Designing a minibinder against Collinsella RusA

The target is the endodeoxyribonuclease RusA from Collinsella.

Target sequence: MARRELIDRLEFFIPTNRVAKNGRKQGMDGLNEIVRQSRGNVHLANKRKYENERHVAKYALEAMKEAGWVADERLCFVELTFIEPDKRRDDDNVFAGAKYILDALCRPHPRGGRIIHSNGVGAFFDDDPFHVALHCKRGEPDKQNPGVRVRITRMVEDGS

Starting binder sequence: QSGREIPAVIRAAFDDEREAERYARETAAEMRKEFPDYSVVISRAFYDGKYYVYVIVTREVEQ

Computed backbone of the complex, before any changes:
């Protein structure tokens, strides 16, 4: 009899990729940075978006390999806990980062004649209501180790 | 309902936001009563003109 070895929960921490000129660690990009990217030089905006997705993907892929995580088509509960260095940024600003985090976690898949989320690591199948239920929250501030904790739990839908 | 497998999700979609919120709140209350030692979380999405709600029951795993 073959034994299933798939795990149902993946958990990892993404340390911030942002450091101020004075060496202080900052929270990961939020709404203000995303909006500035869209209004500024498109080359720099695209580079920064790619940097964020690559950064997320690095830690996700490492965790997936270590845990033996393989996506399946079940709905995933994705919890993002944002660890800010302080309380200065509000939730609307901070939680905007969920977009690029989910993009980096999603499976590349076809849409409209092209592949979307082409840099995604495939922690889950799609970022629609049938594959992801998202919950964002804040953790205790941490000046030394700001970042985002990710917890992905495969769900069992009770359909009887 | 004691046979329900955890982690569990109850997902529903509505045309009306107030109905979606009422359903989510009532369902979460029932799940908290049935599973007092578990985490119960409401998640929401608006997609393709519909209000989705998720009532999610999980075990906490602390890091």
């Amino acid at each position: 009899m073959a034994r299933r070895e798939l795990i149902d929960r993946l958990e990892f921490f993404i340390p911030t990729n942002r450091v101020a000129k004075n060496g202080r660690k900052q929270g990961m990009d939020g709404l203000n940075e995303i909006v500035r990217q869209s209004r500024g030089n498109v080359h720099l905006a695209n580079k920064r978006k790619y940097e964020n997705e690559r950064h997320v993907a690095k830690y996700a892929l490492e965790a997936m390999k270590e845990a033996g995580w393989v996506a399946d088509e079940r709905l995933c509960f994705v919890e993002l806990t944002f660890i800010e260095p302080d309380k200065r940024r509000d939730d609307d600003n901070v939680f905007a980062g969920a977009k690029y985090i989910l993009d980096a976690l999603c499976r590349p898949h076809p849409r409209g004649g092209r592949i979307i989320h082409s840099n995604g690591v495939g922690a889950f199948f799609d970022d629609d209501p049938f594959h992801v239920a998202l919950h964002c929250k804040r953790g205790e501030p941490d000046k030394q180790n700001p970042g985002v904790r990710v917890r992905i739990t495969r769900m069992v839908e009770d359909g009887s | 309902q004691s046979g329900r497998e955890i982690p569990a999700v109850i997902r529903a979609a509505f045309d009306d936001e107030r109905e979606a919120e009422r359903y989510a709140r009532e369902t979460a209350a029932e799940m908290r009563k049935e599973f007092p030692d578990y985490s119960v979380v409401i998640s929401r999405a608006f997609y393709d003109g519909k209000y989705y709600v998720y009532v999610i029951v999980t075990r906490e795993v602390e890091q």

Nothing here has been tested at the bench, so all structures and all effects on binding are computed predictions.

The first candidate changes the binder's R to I at position 4 and A to I at position 8. The modelled interface is essentially unchanged. R4 forms a salt bridge with the target's D158, whereas I4 finds no lasting partner, and I8 only grazes the target's M155 and V156, as alanine does. The salt bridge may be dispensable, although the paired substitutions could mask each other. The starting design remains the incumbent, the best design so far.

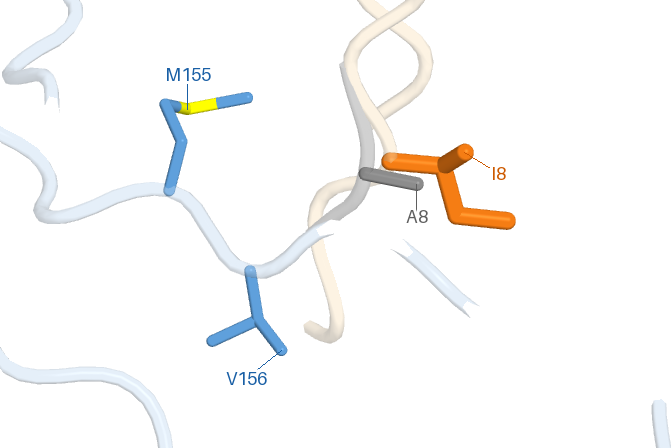
A to I at position 8 beside the target's M155 and V156, with the old side chain gray, the new one orange and target residues blue. Each close-up shows one of several predicted models, with close polar atoms joined by dashes; the text counts only contacts that most of the models share.

Substituting Q to N at position 1 makes no appreciable difference to the calculation. Neither amide side chain keeps a contact with the target from this end of the binder, so the incumbent stays.

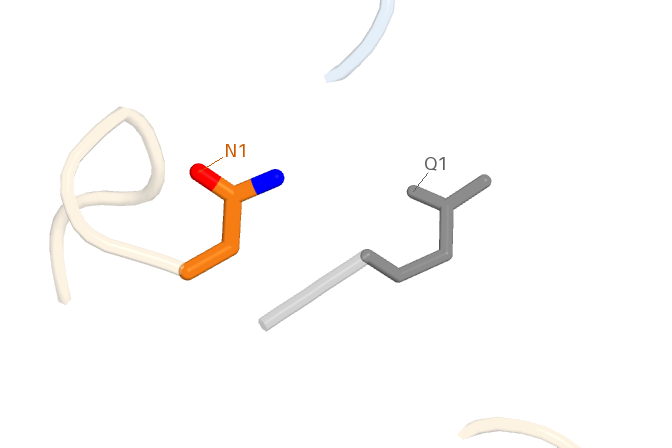
Q to N at position 1, with the old binder overlaid on the new pose and no target residue near enough to draw.

With V to K at position 61, predicted stability is about the same. In the binder's fourth strand, valine brushes the target's R9 and R151, and lysine brushes only R151. Such marginal contact probably explains why the added positive charge is tolerated. The substitution is not kept.

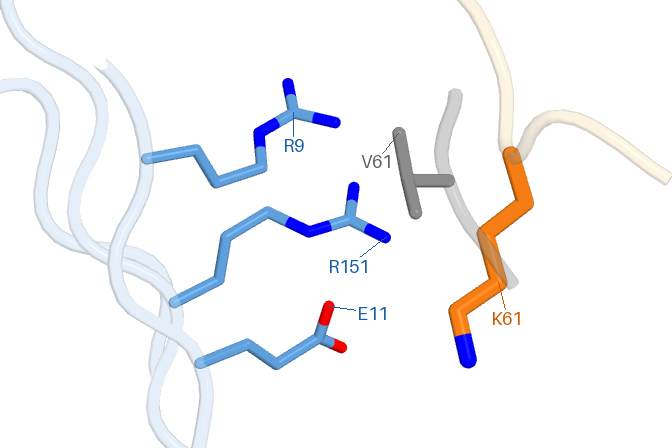
V to K at position 61, with the target's R9, E11 and R151.

The next candidate, R to L at position 4, is predicted to stabilize the complex. The binder shifts its pose, and this first-strand residue trades the salt bridge with D158 for packing against the target's F77 and R151. The binder's I6 gains contacts with F77 and T153, while its P7 loses contact with T153 and M155 and a backbone hydrogen bond to V156. Nonpolar packing around the F77 ring plausibly outweighs these losses. This candidate becomes the incumbent.

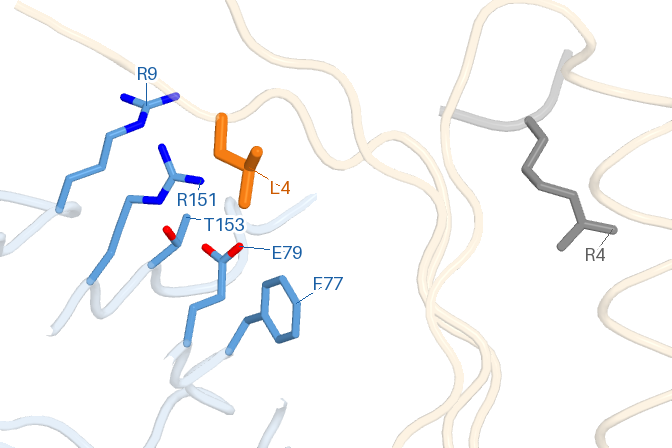
R to L at position 4, with the old binder overlaid on the new pose and the target's F77, R151 and T153 among the residues shown.

On changing L to I at position 4, the modelled interface deteriorates. Isoleucine lies against the target's T153 instead of F77 and R151. The binder's I6 also loses F77, and its Y54 loses a hydrogen bond to the backbone of the target's V132. The two side chains are isomers, so shape is the likely cause: isoleucine branches closer to the backbone and may not reach the same surface. Leucine stays.

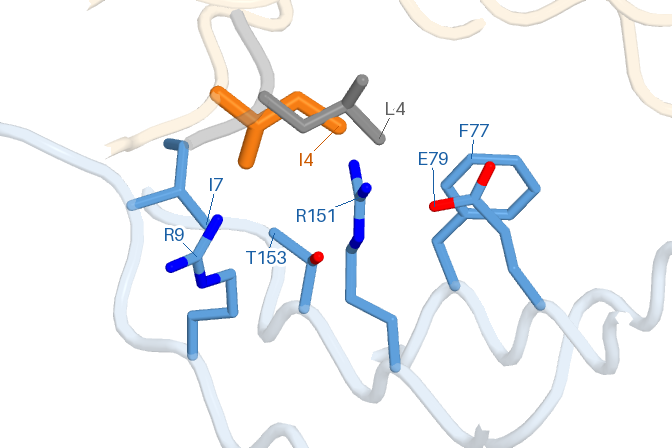
L to I at position 4, with the target's F77, R151 and T153.

The substitution Y to R at position 47 is strongly disfavored by the calculation. In the third strand, tyrosine hydrogen-bonds to the target's R111 and rests against R111, D128 and P129. Arginine touches the same residues but replaces the hydrogen bond with a close approach of positive charges, which probably repel. The binder's L4 and I6 also lose F77, and Y54 its bond to V132. Tyrosine is retained.

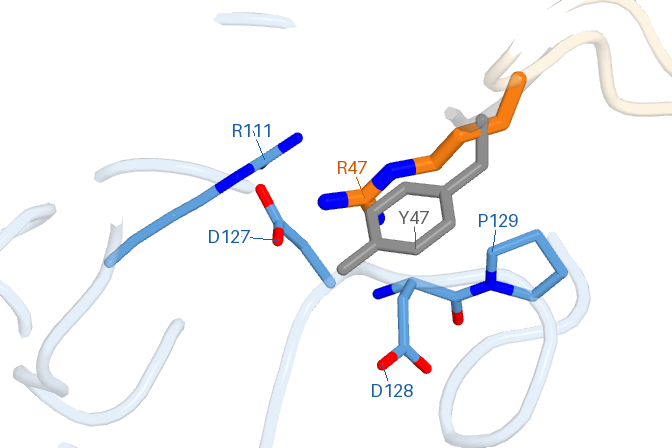
Y to R at position 47, with the target's R111, D127, D128 and P129.

When the substitution is Y to F at position 54, the modelled interface improves. Both rings pack from the fourth strand against the target's L75, P129 and A133, but phenylalanine lacks the hydroxyl that bonds to the backbone of P129 and V132. The contacts alone do not explain the gain. Possibly those hydrogen bonds fail to repay the cost of stripping water from a hydroxyl in a largely nonpolar site. F54 joins L4 in the incumbent.

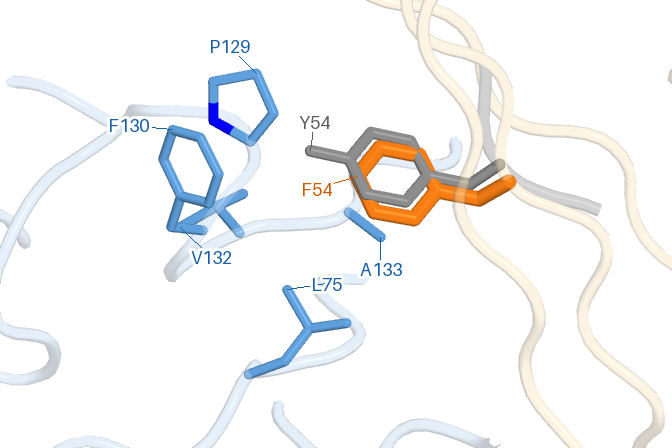
Y to F at position 54, with the target's L75, P129, V132 and A133.

A candidate with V to Y at position 9 leaves the prediction about level. Valine, in the second strand, contacts the target's M155, and the larger tyrosine reaches L75 as well. There appears to be room for a ring, but the extra contact brings no clear benefit, and valine stays.

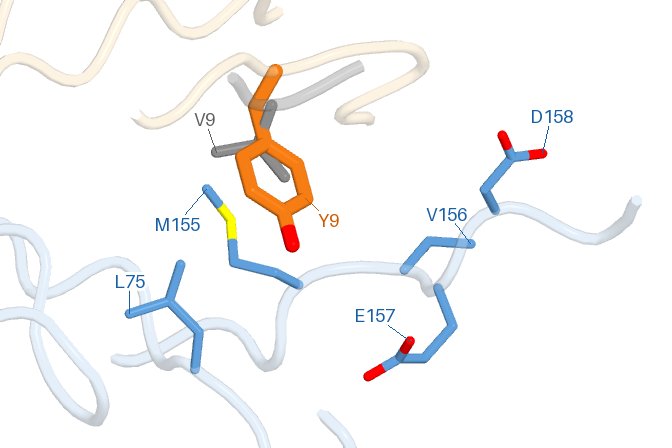
V to Y at position 9, with the target's L75 and M155.

Changing S to H at position 43 is predicted to destabilize the complex severely. Serine hydrogen-bonds from the third strand to the backbone of the target's L134. With histidine, the calculation cannot place the binder reliably, so there are no new contacts to compare. A bulky ring probably does not fit so close to the target's strand. The incumbent stands.

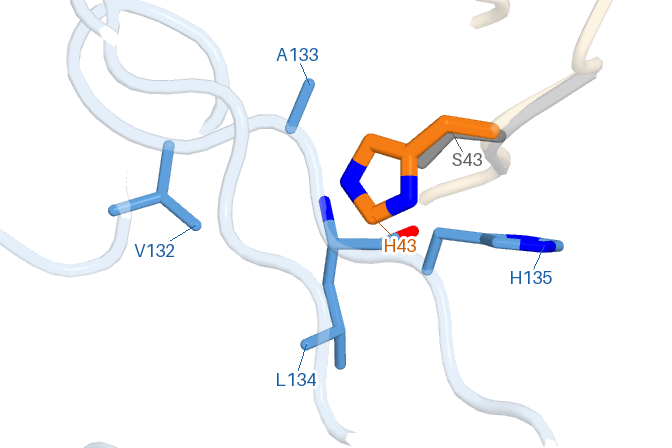
S to H at position 43, overlaid on the earlier design's pose beside the target's A133, L134 and H135.

The calculation is largely indifferent to R to K at position 11. Like arginine, lysine in this second-strand position forms a salt bridge with the target's E157 and a hydrogen bond to the backbone of P129. It loses contact with F130, as does the binder's Y52, while Y47 picks up F130 and S43 picks up A133. The shared polar interactions seem to be what matters. Arginine stays.

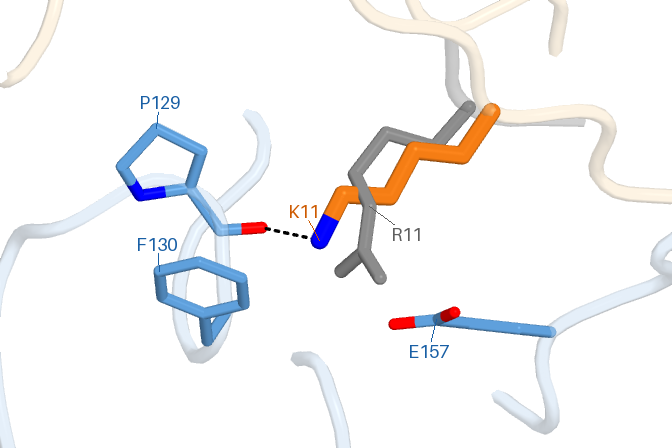
R to K at position 11, with the target's P129, F130 and E157.

The next candidate combines G to I at position 3 with A to K at position 8, and the calculation favors it. Glycine scarcely reaches the target's R9 and R151, whereas isoleucine packs against R9. Lysine gives position 8, previously without a lasting partner, a salt bridge to the target's D158. The binder's Y47 also gains F130. Either substitution could account for the improvement, and both pass into the incumbent.

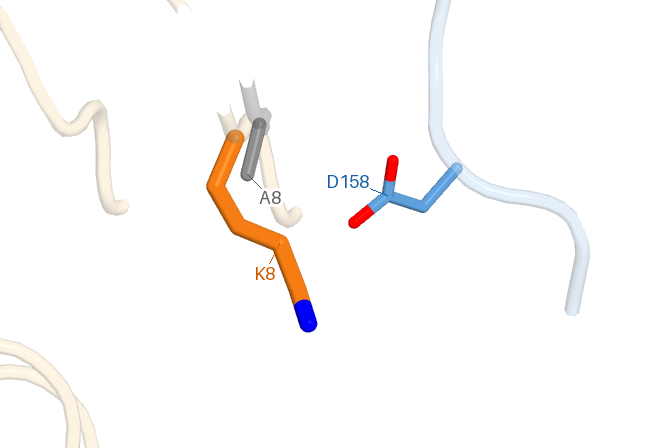
A to K at position 8, with the target's D158.

With L to F at position 4 and E to R at position 60, the modelled interface deteriorates sharply. No trustworthy pose emerges. In the incumbent, L4 fits against the target's F77 and R151, and E60, in the fourth strand, forms a salt bridge with R151 despite lying near the target's acidic E79. Phenylalanine may crowd the site, or arginine may repel R151, but the two effects cannot be separated. Both substitutions are discarded.

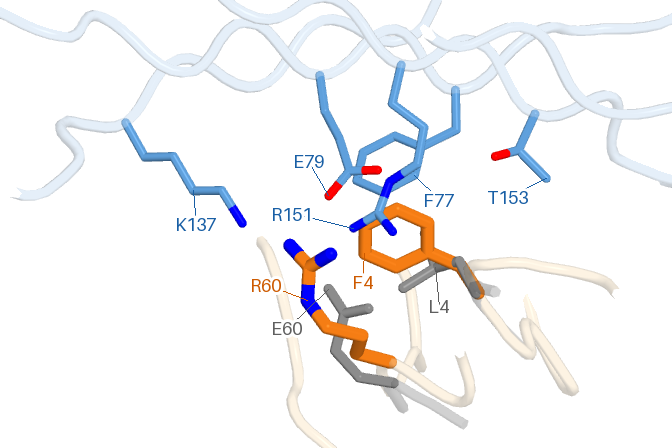
L to F at position 4 and E to R at position 60, overlaid on the earlier design's pose with the target's F77, E79 and R151.

Introducing Y to D at position 47 is predicted to destabilize the complex. Tyrosine now covers the target's D128, P129 and F130, while the short aspartate reaches only P129, and the binder's K8 no longer packs against D158. Since arginine also fares poorly here, this loop seems to prefer a broad, uncharged ring to either charge. The incumbent is unchanged.

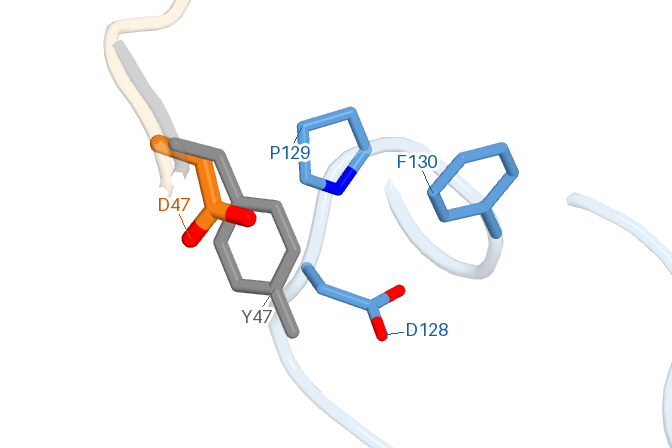
Y to D at position 47, with the target's D128, P129 and F130.

Pairing S to E at position 43 with E to R at position 60 is heavily disfavored by the calculation. The binder has no reliable placement. The substitutions remove both the serine that bonds to the target's L134 and the glutamate that pairs with R151. Each position has figured in an earlier large setback, but R60 has not been tried alone, so neither substitution can be singled out. Neither is kept.

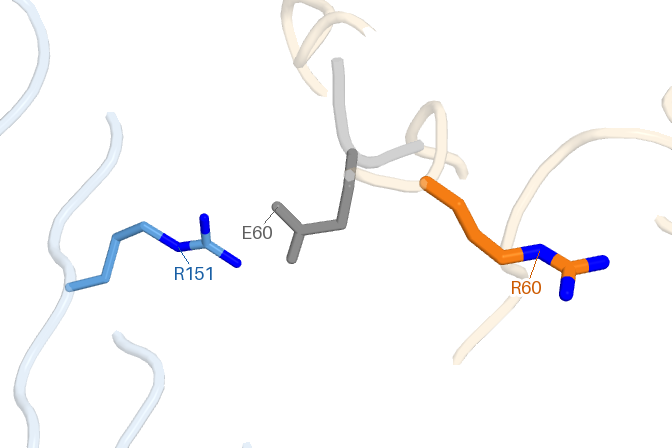
E to R at position 60, overlaid on the earlier design's pose beside the target's R151.

After V to I at position 41, the modelled interface is neither clearly better nor worse. Both side chains pack from the third strand against the target's F77 and H135, so the extra carbon seems to be accommodated. The binder's K8 loses its contact and salt bridge with D158, which suggests that this pairing is not essential. Valine stays.

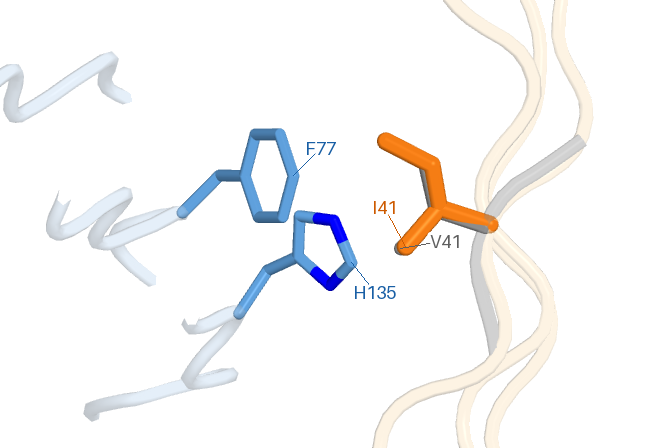
V to I at position 41, with the target's F77 and H135.

The calculation disfavors S to E at position 39. Serine, in the third strand, has no persistent contact with the target, and glutamate only skims H135, while the binder's T58 gains contact with F77. These contacts do not account for the decline. The incumbent keeps serine.

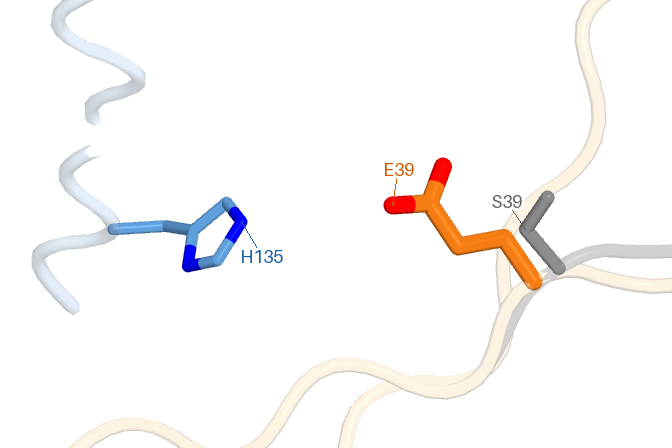
S to E at position 39, with the target's H135.

Substituting R to E at position 11 is predicted to destabilize the complex greatly. Glutamate gives up the salt bridge with the target's E157, the hydrogen bond to P129 and the packing on F130, and merely brushes L75. The binder's K8 also loses D158, and new contacts from L4 to T153 and S43 to A133 do not compensate. Because lysine is tolerated, the likely cause is the reversal of charge beside an acidic loop. Arginine is retained.

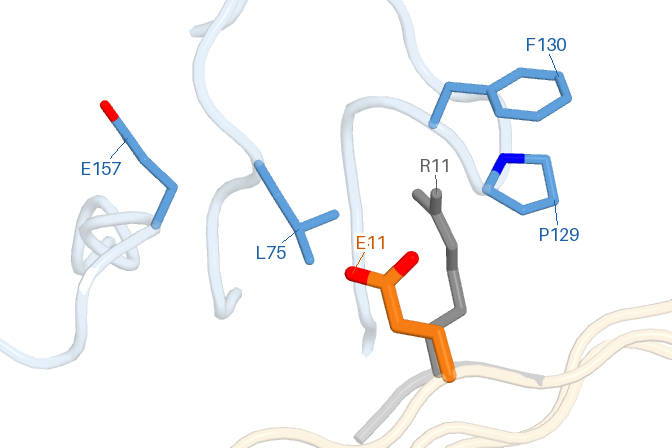
R to E at position 11, with the target's L75, P129, F130 and E157.

The best design overall carries G to I at position 3, R to L at position 4, A to K at position 8 and Y to F at position 54. The calculation favors it strongly over the starting design and models its interface with confidence.

Final binder sequence: QSILEIPKVIRAAFDDEREAERYARETAAEMRKEFPDYSVVISRAFYDGKYYVFVIVTREVEQ

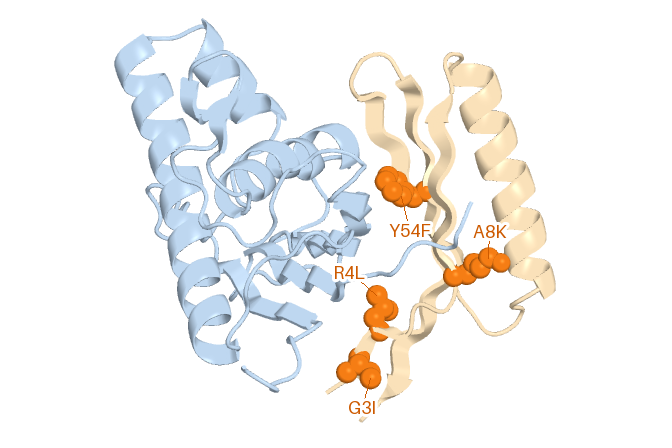
The final complex, with the target pale blue, the binder pale orange and the side chains that differ from the start as orange spheres.

Against this target, the predictions favor a binder whose strands present nonpolar side chains around the target's F77 and M155, here L4, I6, V9, V41 and I56. Leucine suits position 4 better than isoleucine or arginine, while positions 9 and 41 tolerate some extra bulk. Aromatic rings at binder positions 47, 52 and 54 cover the target's loop around P129, with tyrosine preferred to a charged residue at 47 and phenylalanine to tyrosine at 54.

Among the polar contacts, the predictions favor arginine or lysine at binder position 11, facing the target's E157, and a small serine at 43, bonded to the backbone of L134. I3 against the target's R9 and K8 against D158 are supported only as a pair, and E60 opposite R151 is worth keeping on less direct evidence. The calculations argue against glutamate at 11 or 39, histidine at 43, and arginine or aspartate at 47.